A binder to this site on the CoA-binding protein from Leptospiraceae bacterium had to satisfy two kinds of chemistry at once. A polar loop offered charged side chains and backbone groups for hydrogen bonding, while tyrosine, proline, cysteine and methionine formed a less polar surface where shape was likely to matter.

Target sequence: MENVVLEKLKKKDLKIFLIGATNDKTKYGNTIYRDLKSKNIEVYGINPKATTIENDKAYHTIHEPNVKPDILNFVVPPKIGIEIIRDAINSGFDNFWLQPGAESEEIISLLEANKKNYLAHSCVMVQTR

Starting binder, a nanobody (VHH): DVQLVESGGGLVQPGGSLRLSCAASGRSFEFDNMGWFRQAPGKEREFVVAIDYIGRTKDAVSLEGRFTISRDNAKNTVYLQINSLRPEDTAVYYCASVPPGEHSFPTDPDDFDYWGQGTLVTVSS

Folding the sequences together gives this model.
């Protein structure tokens, strides 16, 4: 059985919100942002403190981009991610990708309790090669 | 119980090569960032080389590329290849790991959660 979130990678006009995108080149949020852009994937960087990421427009919340994402990809610590996930659930977002280190038992239980699609313990850079 | 065990140390001649292994157990280390450090007598533990979970590597510039890290996730094992050995490379070599976090390449010993017991490399003169 294929994972529903993973299946979204087959979409022709795939849109990803990257929660935790950053200009800090020592962080995975920068590495992932640059990797997805190099693959011509439409990625929207979500960072509460940045107006640009790699010279592209960045967004402070998941609500600021005027598009519907296929995937919310999380590359933030679980303590930060869980509050954004609660907001996303209440706002009708359905497809959650937890990068290695972004998952927790609490987050997974929350997503399961709300019957959301999720993928954990997987890296989007690897899966889009 | 999480454990890192280094092996492969020993006595080698200057100019020689040596391959160290770090066997991890207790869980999968597939997504851990892994590193090698060394400590010579009377000195502080210093960064040698690291590999992140996507396979990118970073080495200490002062070591002139003589130290190469690789990983085999199927064996839960990390390797250190040491080439062109010099007497100043004599040290106890430690494997270290940290679960994935925000940073790709921690290089400070304080950033690593798990440490092996070390393996001694002695380069004769």
């Amino acid at each position: 059985m294929e994972n529903v979130v993973l299946e979204k990678l087959k979409k022709k006009d795939l849109k990803i919100f990257l929660i935790g995108a950053t200009n800090d080149k020592t962080k995975y949020g920068n590495t992932i942002y640059r990797d997805l852009k190099s693959k011509n994937i439409e990625v929207y960087g979500i960072n509460p403190k940045a107006t640009t990421i790699e010279n592209d427009k960045a967004y402070h919340t998941i609500h600021e981009p005027n598009v519907k994402p296929d995937i919310l990809n999380f590359v933030v610590p679980p303590k930060i991610g869980i509050e954004i996930i609660r907001d996303a659930i209440n706002s009708g977002f359905d497809n959650f990708w937890l990068q290695p280190g972004a998952e927790s038992e609490e987050i997974i239980s929350l997503l399961e309790a709300n019957k959301k699609n999720y993928l954990a313990h997987s890296c989007v850079m690897v899966q889009t090669r | 119980d999480v454990q890192l065990v280094e092996s492969g140390g020993g006595l080698v001649q200057p100019g020689g090569s040596l391959r160290l292994s770090c066997a991890a157990s207790g869980r999968s280390f597939e997504f851990d960032n892994m590193g090698w450090f060394r400590q010579a007598p009377g000195k502080e533990r210093e960064f040698v080389v690291a590999i992140d979970y996507i396979g990118r590597t970073k080495d200490a510039v002062s070591l002139e590329g003589r130290f190469t890290i690789s990983r085999d996730n199927a064996k839960n094992t990390v390797y250190l290849q040491i080439n062109s050995l010099r007497p100043e490379d004599t040290a106890v070599y430690y494997c270290a790991s940290v679960p994935p976090g925000e940073h790709s390449f921690p290089t400070d010993p304080d950033d690593f959660d798990y440490w092996g017991q070390g393996t001694l490399v002695t380069v004769s003169s």

All structures and binding effects described here were computed, not measured in a laboratory. Residues are numbered sequentially along each chain, without an antibody numbering scheme. In each round, a script mutated the working design, meaning the best binder so far.

## Round 1: F31Y/Y53F/P100A

The binder's Phe31, Tyr53 and Pro100, in the binding loops CDR1, CDR2 and CDR3 respectively, all touched the target's own Pro100. Phe31 also met target His121, and Tyr53 met target Tyr28 and Cys123. What F31Y/Y53F/P100A produced was weaker predicted binding.

Tyr31 gained a hydrogen bond to the backbone of target Cys123, but Phe53 lost target Pro100 and Ala100 only grazed it. Looser packing around that proline may have outweighed the new bond. The starting design was retained.

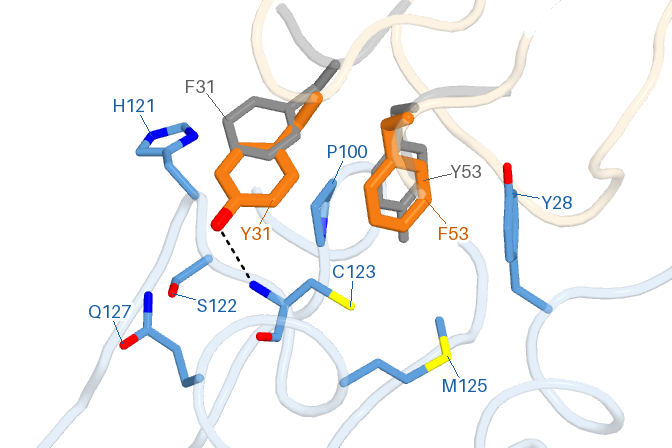
F31Y and Y53F near target Tyr28, Pro100, His121 and Cys123, with old side chains gray, new ones orange and target residues blue. These views use one predicted model apiece and draw its polar contacts as dashes; the description keeps to bonds found in a majority of the models.

## Round 2: P99K/H103E/S104M

In CDR3, Pro99 had no steady target contact and His103 lay against target Lys27. Ser104 touched target Tyr28 and shared a backbone-to-backbone hydrogen bond with target Thr26. Seemingly, the variant's predicted affinity was higher than the working design's.

Met104 kept the backbone bond and spread across target Thr26, Lys27 and Tyr28, while Glu103 hydrogen-bonded to that threonine. Lys99 found no steady partner, and binder Asp52 gained a hydrogen bond to target Tyr28. Fuller coverage of the polar loop plausibly helped, though no mutation could be credited alone. All three were carried forward.

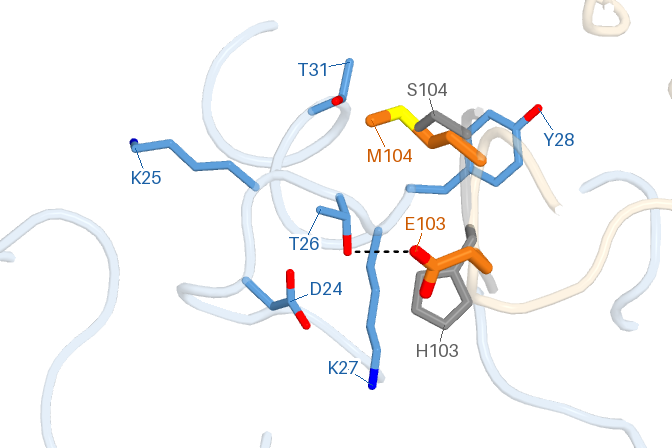
S104M and H103E beside target Thr26, Lys27 and Tyr28.

## Round 3: N33T

Asn33 in CDR1 formed a hydrogen bond with target Tyr28. With N33T made, binding was expected to be better.

Thr33 only brushed the tyrosine, but binder Asp52 now rested against it, and binder Ile54 reached target Val126. The shorter side chain may have let its neighbors settle closer, suggesting that a hydrogen bond can be worth trading for fit. N33T joined the working design.

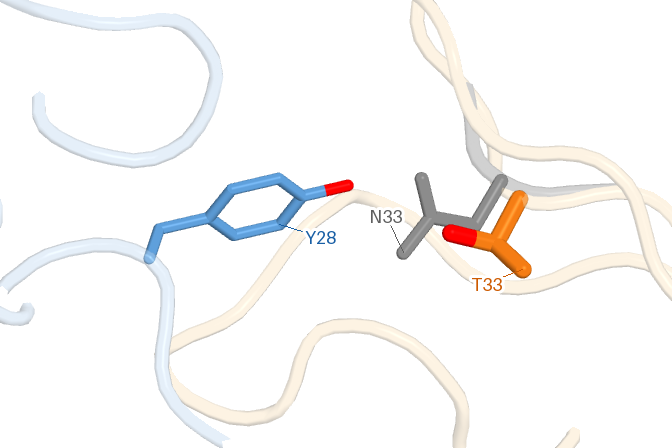
N33T beside target Tyr28.

## Round 4: Y53V/G101W/M104N

Binder Tyr53 contacted target Tyr28, Pro100 and Cys123, and binder Gly101 skimmed target Tyr28. Met104 by now covered target Thr26, Lys27, Tyr28 and Thr31. It seemed that these mutations left predicted affinity far lower.

Trp101 reached target Pro77 and Gly101, and Asn104 added hydrogen bonds to the polar loop. However, Val53 made only glancing contacts, and binder Asp52 lost its hold on target Tyr28. The additions perhaps could not repay the missing aromatic ring, and the variant was dropped.

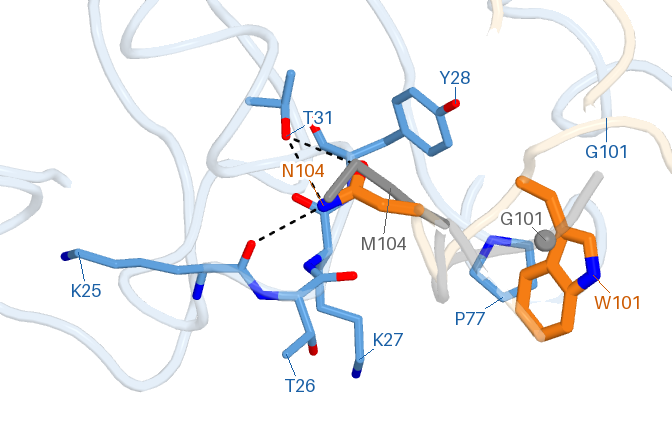
M104N and G101W with target Lys25 to Tyr28, Thr31, Pro77 and Gly101.

## Round 5: Y53M/E103F

Tyr53 spanned target Tyr28, Pro100 and Cys123, while binder Glu103 hydrogen-bonded to target Thr26. What this pair produced in the model was much weaker binding.

Met53 kept the same partners, and Phe103 lay against target Thr26 and Lys27 without the hydrogen bond. Binder Asp52 again lost target Tyr28. A flexible chain may touch the same residues as a flat ring yet support them less well, though either mutation could have been responsible. Neither was kept.

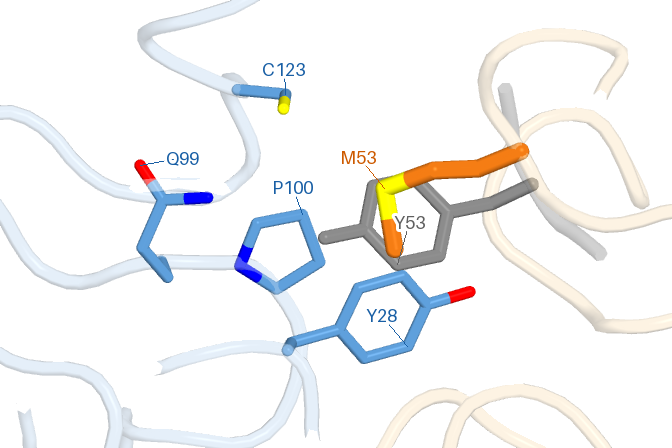
Y53M among target Tyr28, Gln99, Pro100 and Cys123.

## Round 6: F31I/E102L

Phe31 sat against target Pro100 and His121. Glu102 in CDR3 touched target Lys27 and Pro77, and its backbone bonded to that of target Tyr28. The variant's computed affinity appeared far lower than the working design's.

Ile31 scarcely reached target His121. Leu102 kept the backbone bond and met target Val75, Val76 and Pro77, but left the lysine. Losing the ring, the acid near a positive charge, or both probably outweighed the new hydrophobic contacts. The pair was discarded.

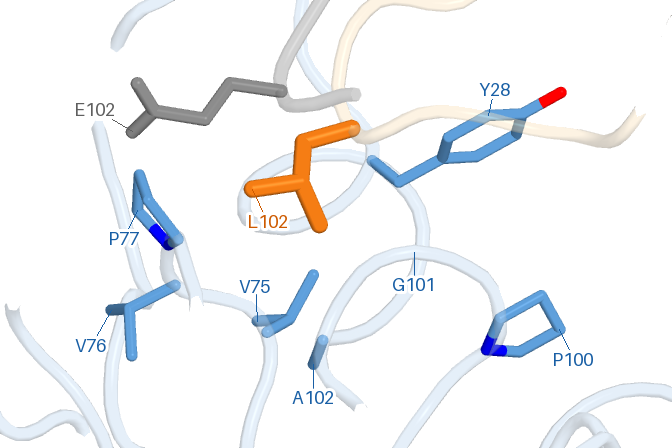
E102L near target Tyr28, Val75, Val76 and Pro77.

## Round 7: D52K/P100R/E102D

Binder Asp52 hydrogen-bonded to target Tyr28, binder Pro100 met target Pro100, and Glu102 engaged target Lys27, Tyr28 and Pro77. With these mutations made, binding was predicted to be far poorer.

The variant could not be placed reliably on the target, so its contacts were unknown. Reversing a charge, replacing a rigid proline and shortening an acid may together have disturbed too much of the interface. The working design stood.

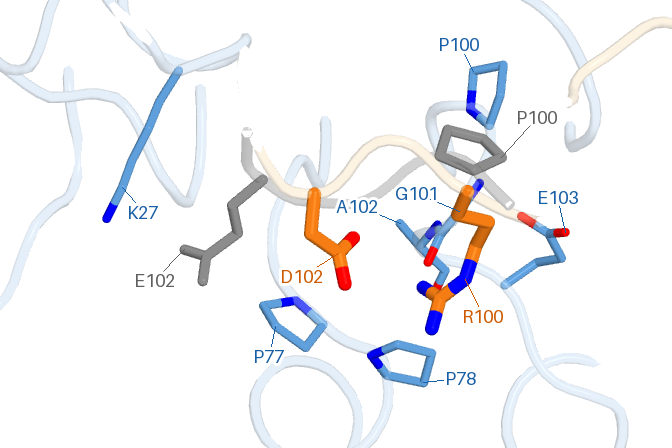
E102D and P100R laid onto the earlier design's pose, near target Lys27, Pro77, Pro100 and Gly101.

## Round 8: K58W

Lys58 in CDR2 had no lasting contact with the target. It appeared that K58W left modelled affinity lower.

Trp58 had no steady partner either. Elsewhere, binder Ile54 lost target Val126 but gained a backbone hydrogen bond to target Arg129, and Glu102 formed a salt bridge with target Lys27. These shifts did not explain the decline, and the variant was set aside.

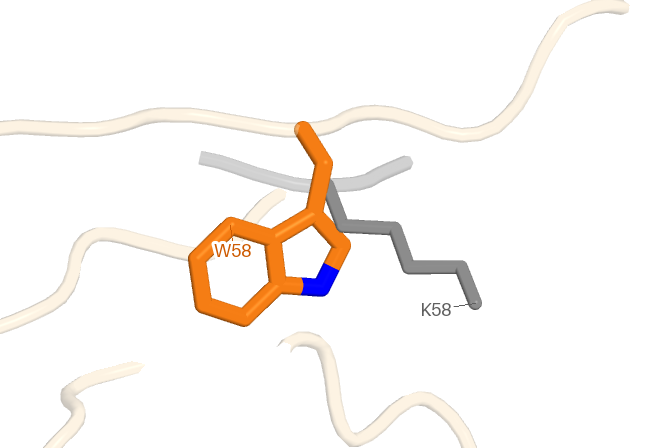
K58W, with no target residue close enough to be drawn.

## Round 9: Y53H

Tyr53, which touched target Tyr28, Pro100 and Cys123, was now mutated alone. What Y53H yielded was weaker predicted binding.

His53 kept target Tyr28 and Pro100 but lost the cysteine, and binder Glu103 lost its bond to target Thr26. The smaller, more polar ring probably covered this patch less well, so tyrosine stayed.

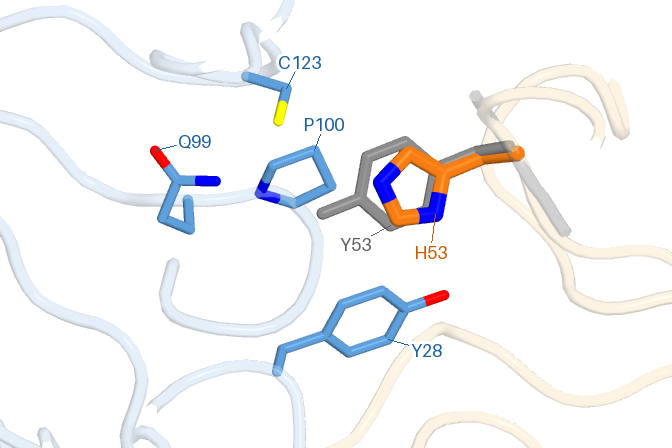
Y53H with target Tyr28, Gln99, Pro100 and Cys123.

## Round 10: P100R

Binder Pro100 rested against target Pro100. Seemingly, the P100R variant's computed affinity was far below the working design's.

Arg100 touched target Tyr28, Pro100 and Gly101, while binder Glu103 lost its bond to target Thr26. Proline restricts the backbone and may have held CDR3 in a useful shape, which wider contact could not replace. It was retained.

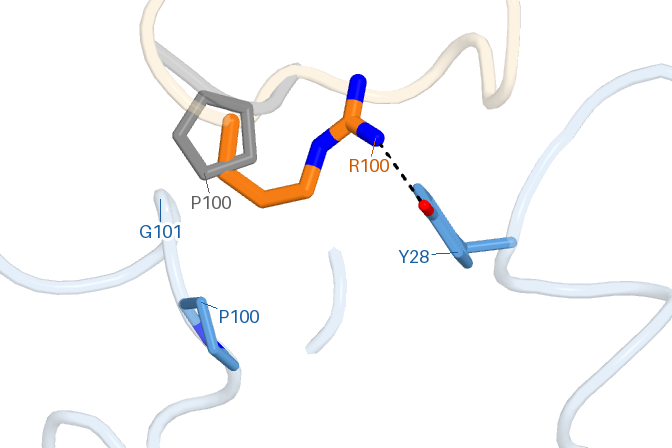
P100R near target Tyr28, Pro100 and Gly101.

## Round 11: Y53W

The ring of Tyr53 lay against target Tyr28, Pro100 and Cys123. With Y53W made, binding was expected to be much poorer.

Trp53 lost the cysteine despite its size, and neighboring Ile54 lost target Cys123 and Val126. The bulkier ring may have displaced CDR2, so aromatic character alone seemed insufficient. The mutation was rejected.

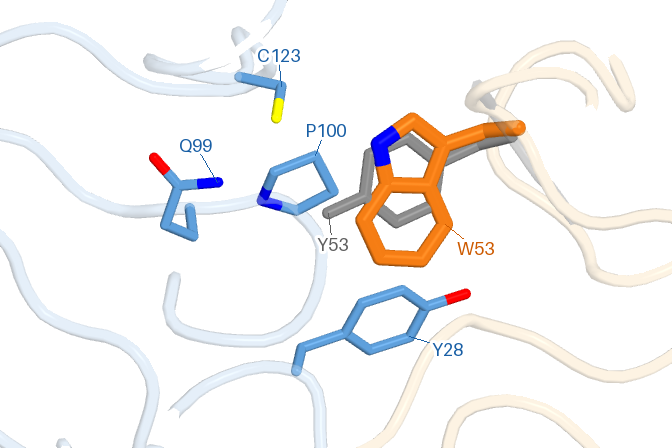
Y53W beside target Tyr28, Gln99, Pro100 and Cys123.

## Round 12: P100M

Here a flexible, nonpolar side chain replaced the binder proline that faced target Pro100. It seemed that P100M left predicted affinity far lower.

No dependable bound arrangement emerged. Since an uncharged replacement also fared badly, proline's shape and rigidity looked more important than arginine's charge in round 10. The working design was unchanged.

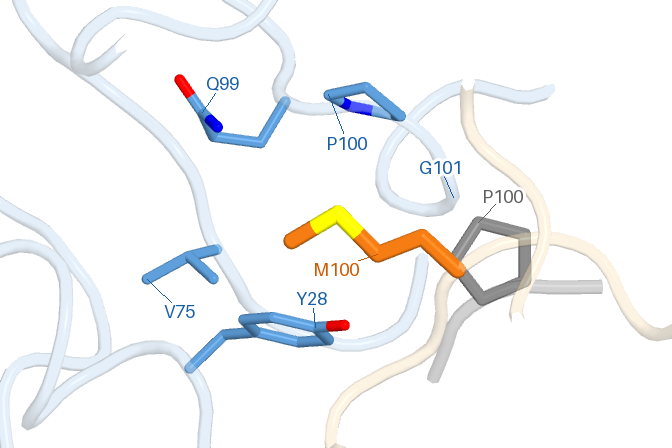
P100M with target Tyr28, Val75, Gln99, Pro100 and Gly101.

## Round 13: M104W

Met104 lay along target Thr26, Lys27, Tyr28 and Thr31. What M104W produced was much weaker computed binding.

Trp104 added hydrogen bonds to the backbone of target Lys25 and Thr26 but lost target Thr31. Binder Ile54 and Glu103 also lost contacts. A rigid indole probably followed this surface less well than a pliable methionine, which was kept.

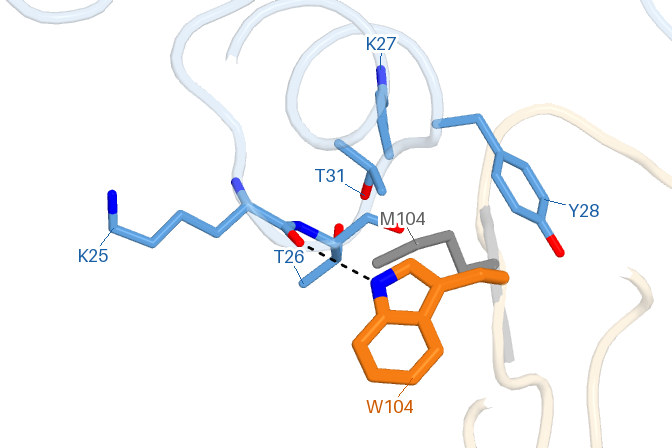
M104W beside target Lys25 to Tyr28 and Thr31.

## Round 14: E102Y

Glu102 contacted target Lys27 and Pro77, with a backbone bond to target Tyr28. The E102Y variant's predicted affinity appeared far lower than the working design's.

Tyr102 preserved those contacts, although binder Ile54 and Glu103 lost some of theirs. As with leucine earlier, removing a negative charge near target Lys27 may have been costly, and added bulk could have contributed. Glutamate stayed.

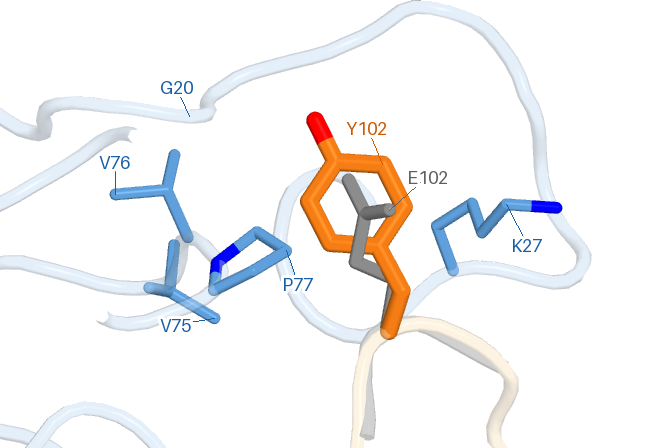
E102Y near target Lys27, Val75, Val76 and Pro77.

## Round 15: G101R

Binder Gly101 in CDR3 made only slight contact with target Tyr28. With G101R made, binding was predicted to be comparable.

Arg101 likewise only skimmed the tyrosine, suggesting that its side chain lay mostly outside the interface. Binder Glu103 lost its bond to target Thr26 here too, so that loss alone was unlikely to explain earlier declines. G101R was not adopted.

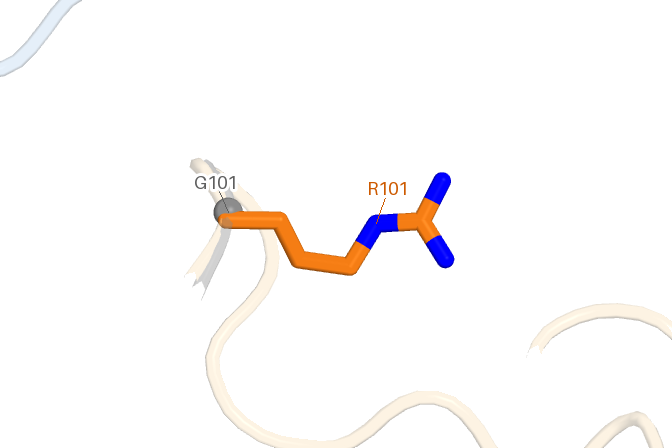
G101R, with no target residue near enough to be drawn.

## Round 16: R56Q/K58W

In CDR2, Arg56 by now only grazed target Thr31, and Lys58 had no steady partner. It appeared that R56Q/K58W left predicted affinity higher.

Gln56 brushed target Tyr28, and Trp58 remained without steady contact. Binder Ile54 traded target Cys123 and Val126 for a backbone hydrogen bond to target Arg129. Binder Glu103 met target Lys27, though it also neared the like charge of target Asp24. Because K58W alone had been unfavorable, the gain probably came from R56Q or the pairing, perhaps through less positive charge facing a site bearing lysines and arginine. Both mutations were carried forward.

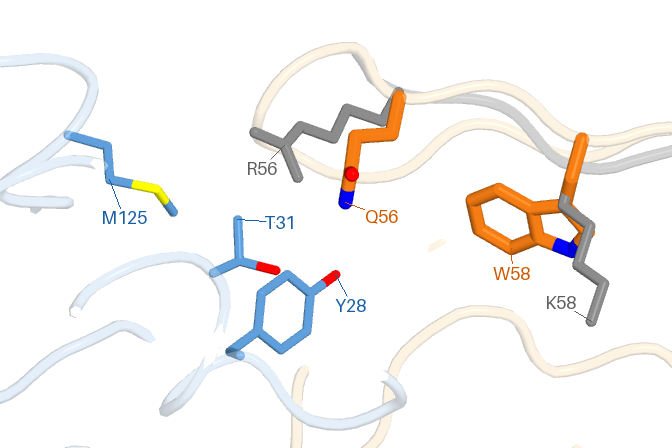
R56Q and K58W with target Tyr28, Thr31 and Met125.

## Round 17: F31L/M104D

Phe31 touched target Pro100 and His121, while Met104 covered target Thr26, Lys27, Tyr28 and Thr31. What F31L/M104D produced was far weaker predicted binding.

Leu31 kept only the histidine. Asp104 hydrogen-bonded to target Thr31 but packed less broadly. Uncovering target Pro100 and stripping water from a charged side chain were both plausible costs. Neither mutation was kept.

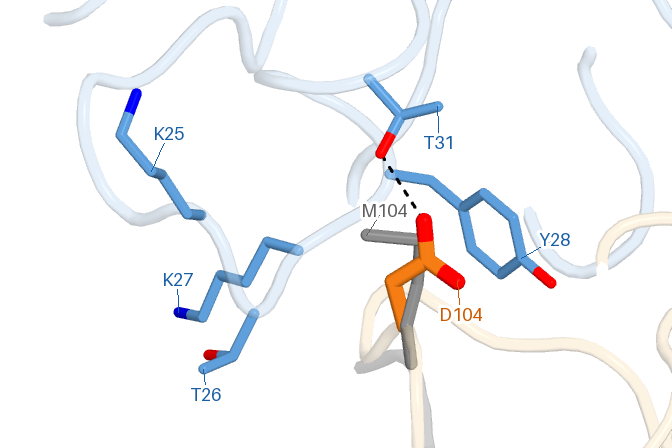
M104D beside target Lys25 to Tyr28 and Thr31.

## The resulting design

The best design carried N33T/R56Q/K58W/P99K/H103E/S104M. It was predicted to bind far better than the starting nanobody, with a confidently modelled interface.

Final sequence: DVQLVESGGGLVQPGGSLRLSCAASGRSFEFDTMGWFRQAPGKEREFVVAIDYIGQTWDAVSLEGRFTISRDNAKNTVYLQINSLRPEDTAVYYCASVKPGEEMFPTDPDDFDYWGQGTLVTVSS

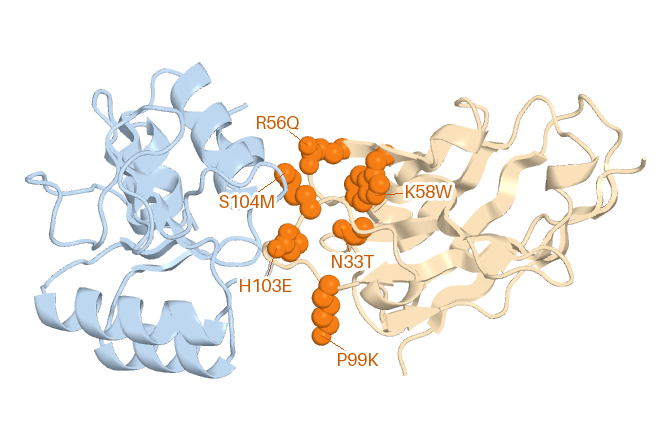
The whole final complex, with the target pale blue, the binder pale orange and side chains that differ from the start as orange spheres.

## What the target wanted from a binder

On the less polar surface, the predictions favored rings of the appropriate size: binder Phe31 against target Pro100 and His121, Tyr53 across target Tyr28, Pro100 and Cys123, and a rigid binder Pro100 against the target's proline. Alongside them, binder Asp52 hydrogen-bonded to target Tyr28, and the hydrophobic Ile54 covered target Met125.

At the polar loop, they favored backbone hydrogen bonds from binder positions 102 and 104, glutamates at 102 and 103 forming salt bridges with target Lys27, and a flexible, nonpolar methionine at 104. At the binder's periphery, they preferred a small threonine at 33 and a neutral glutamine at 56 paired with tryptophan at 58. The preferences at binder positions 31, 52 and 103 were less certain, since these were mutated only in combination.

The predictions argued against replacing binder Pro100, resizing the ring at 53, or putting bulky aromatics at 102 or 104. Extra hydrogen bonds and contacts seldom helped when they came at the expense of the close fit around target Tyr28 and Pro100.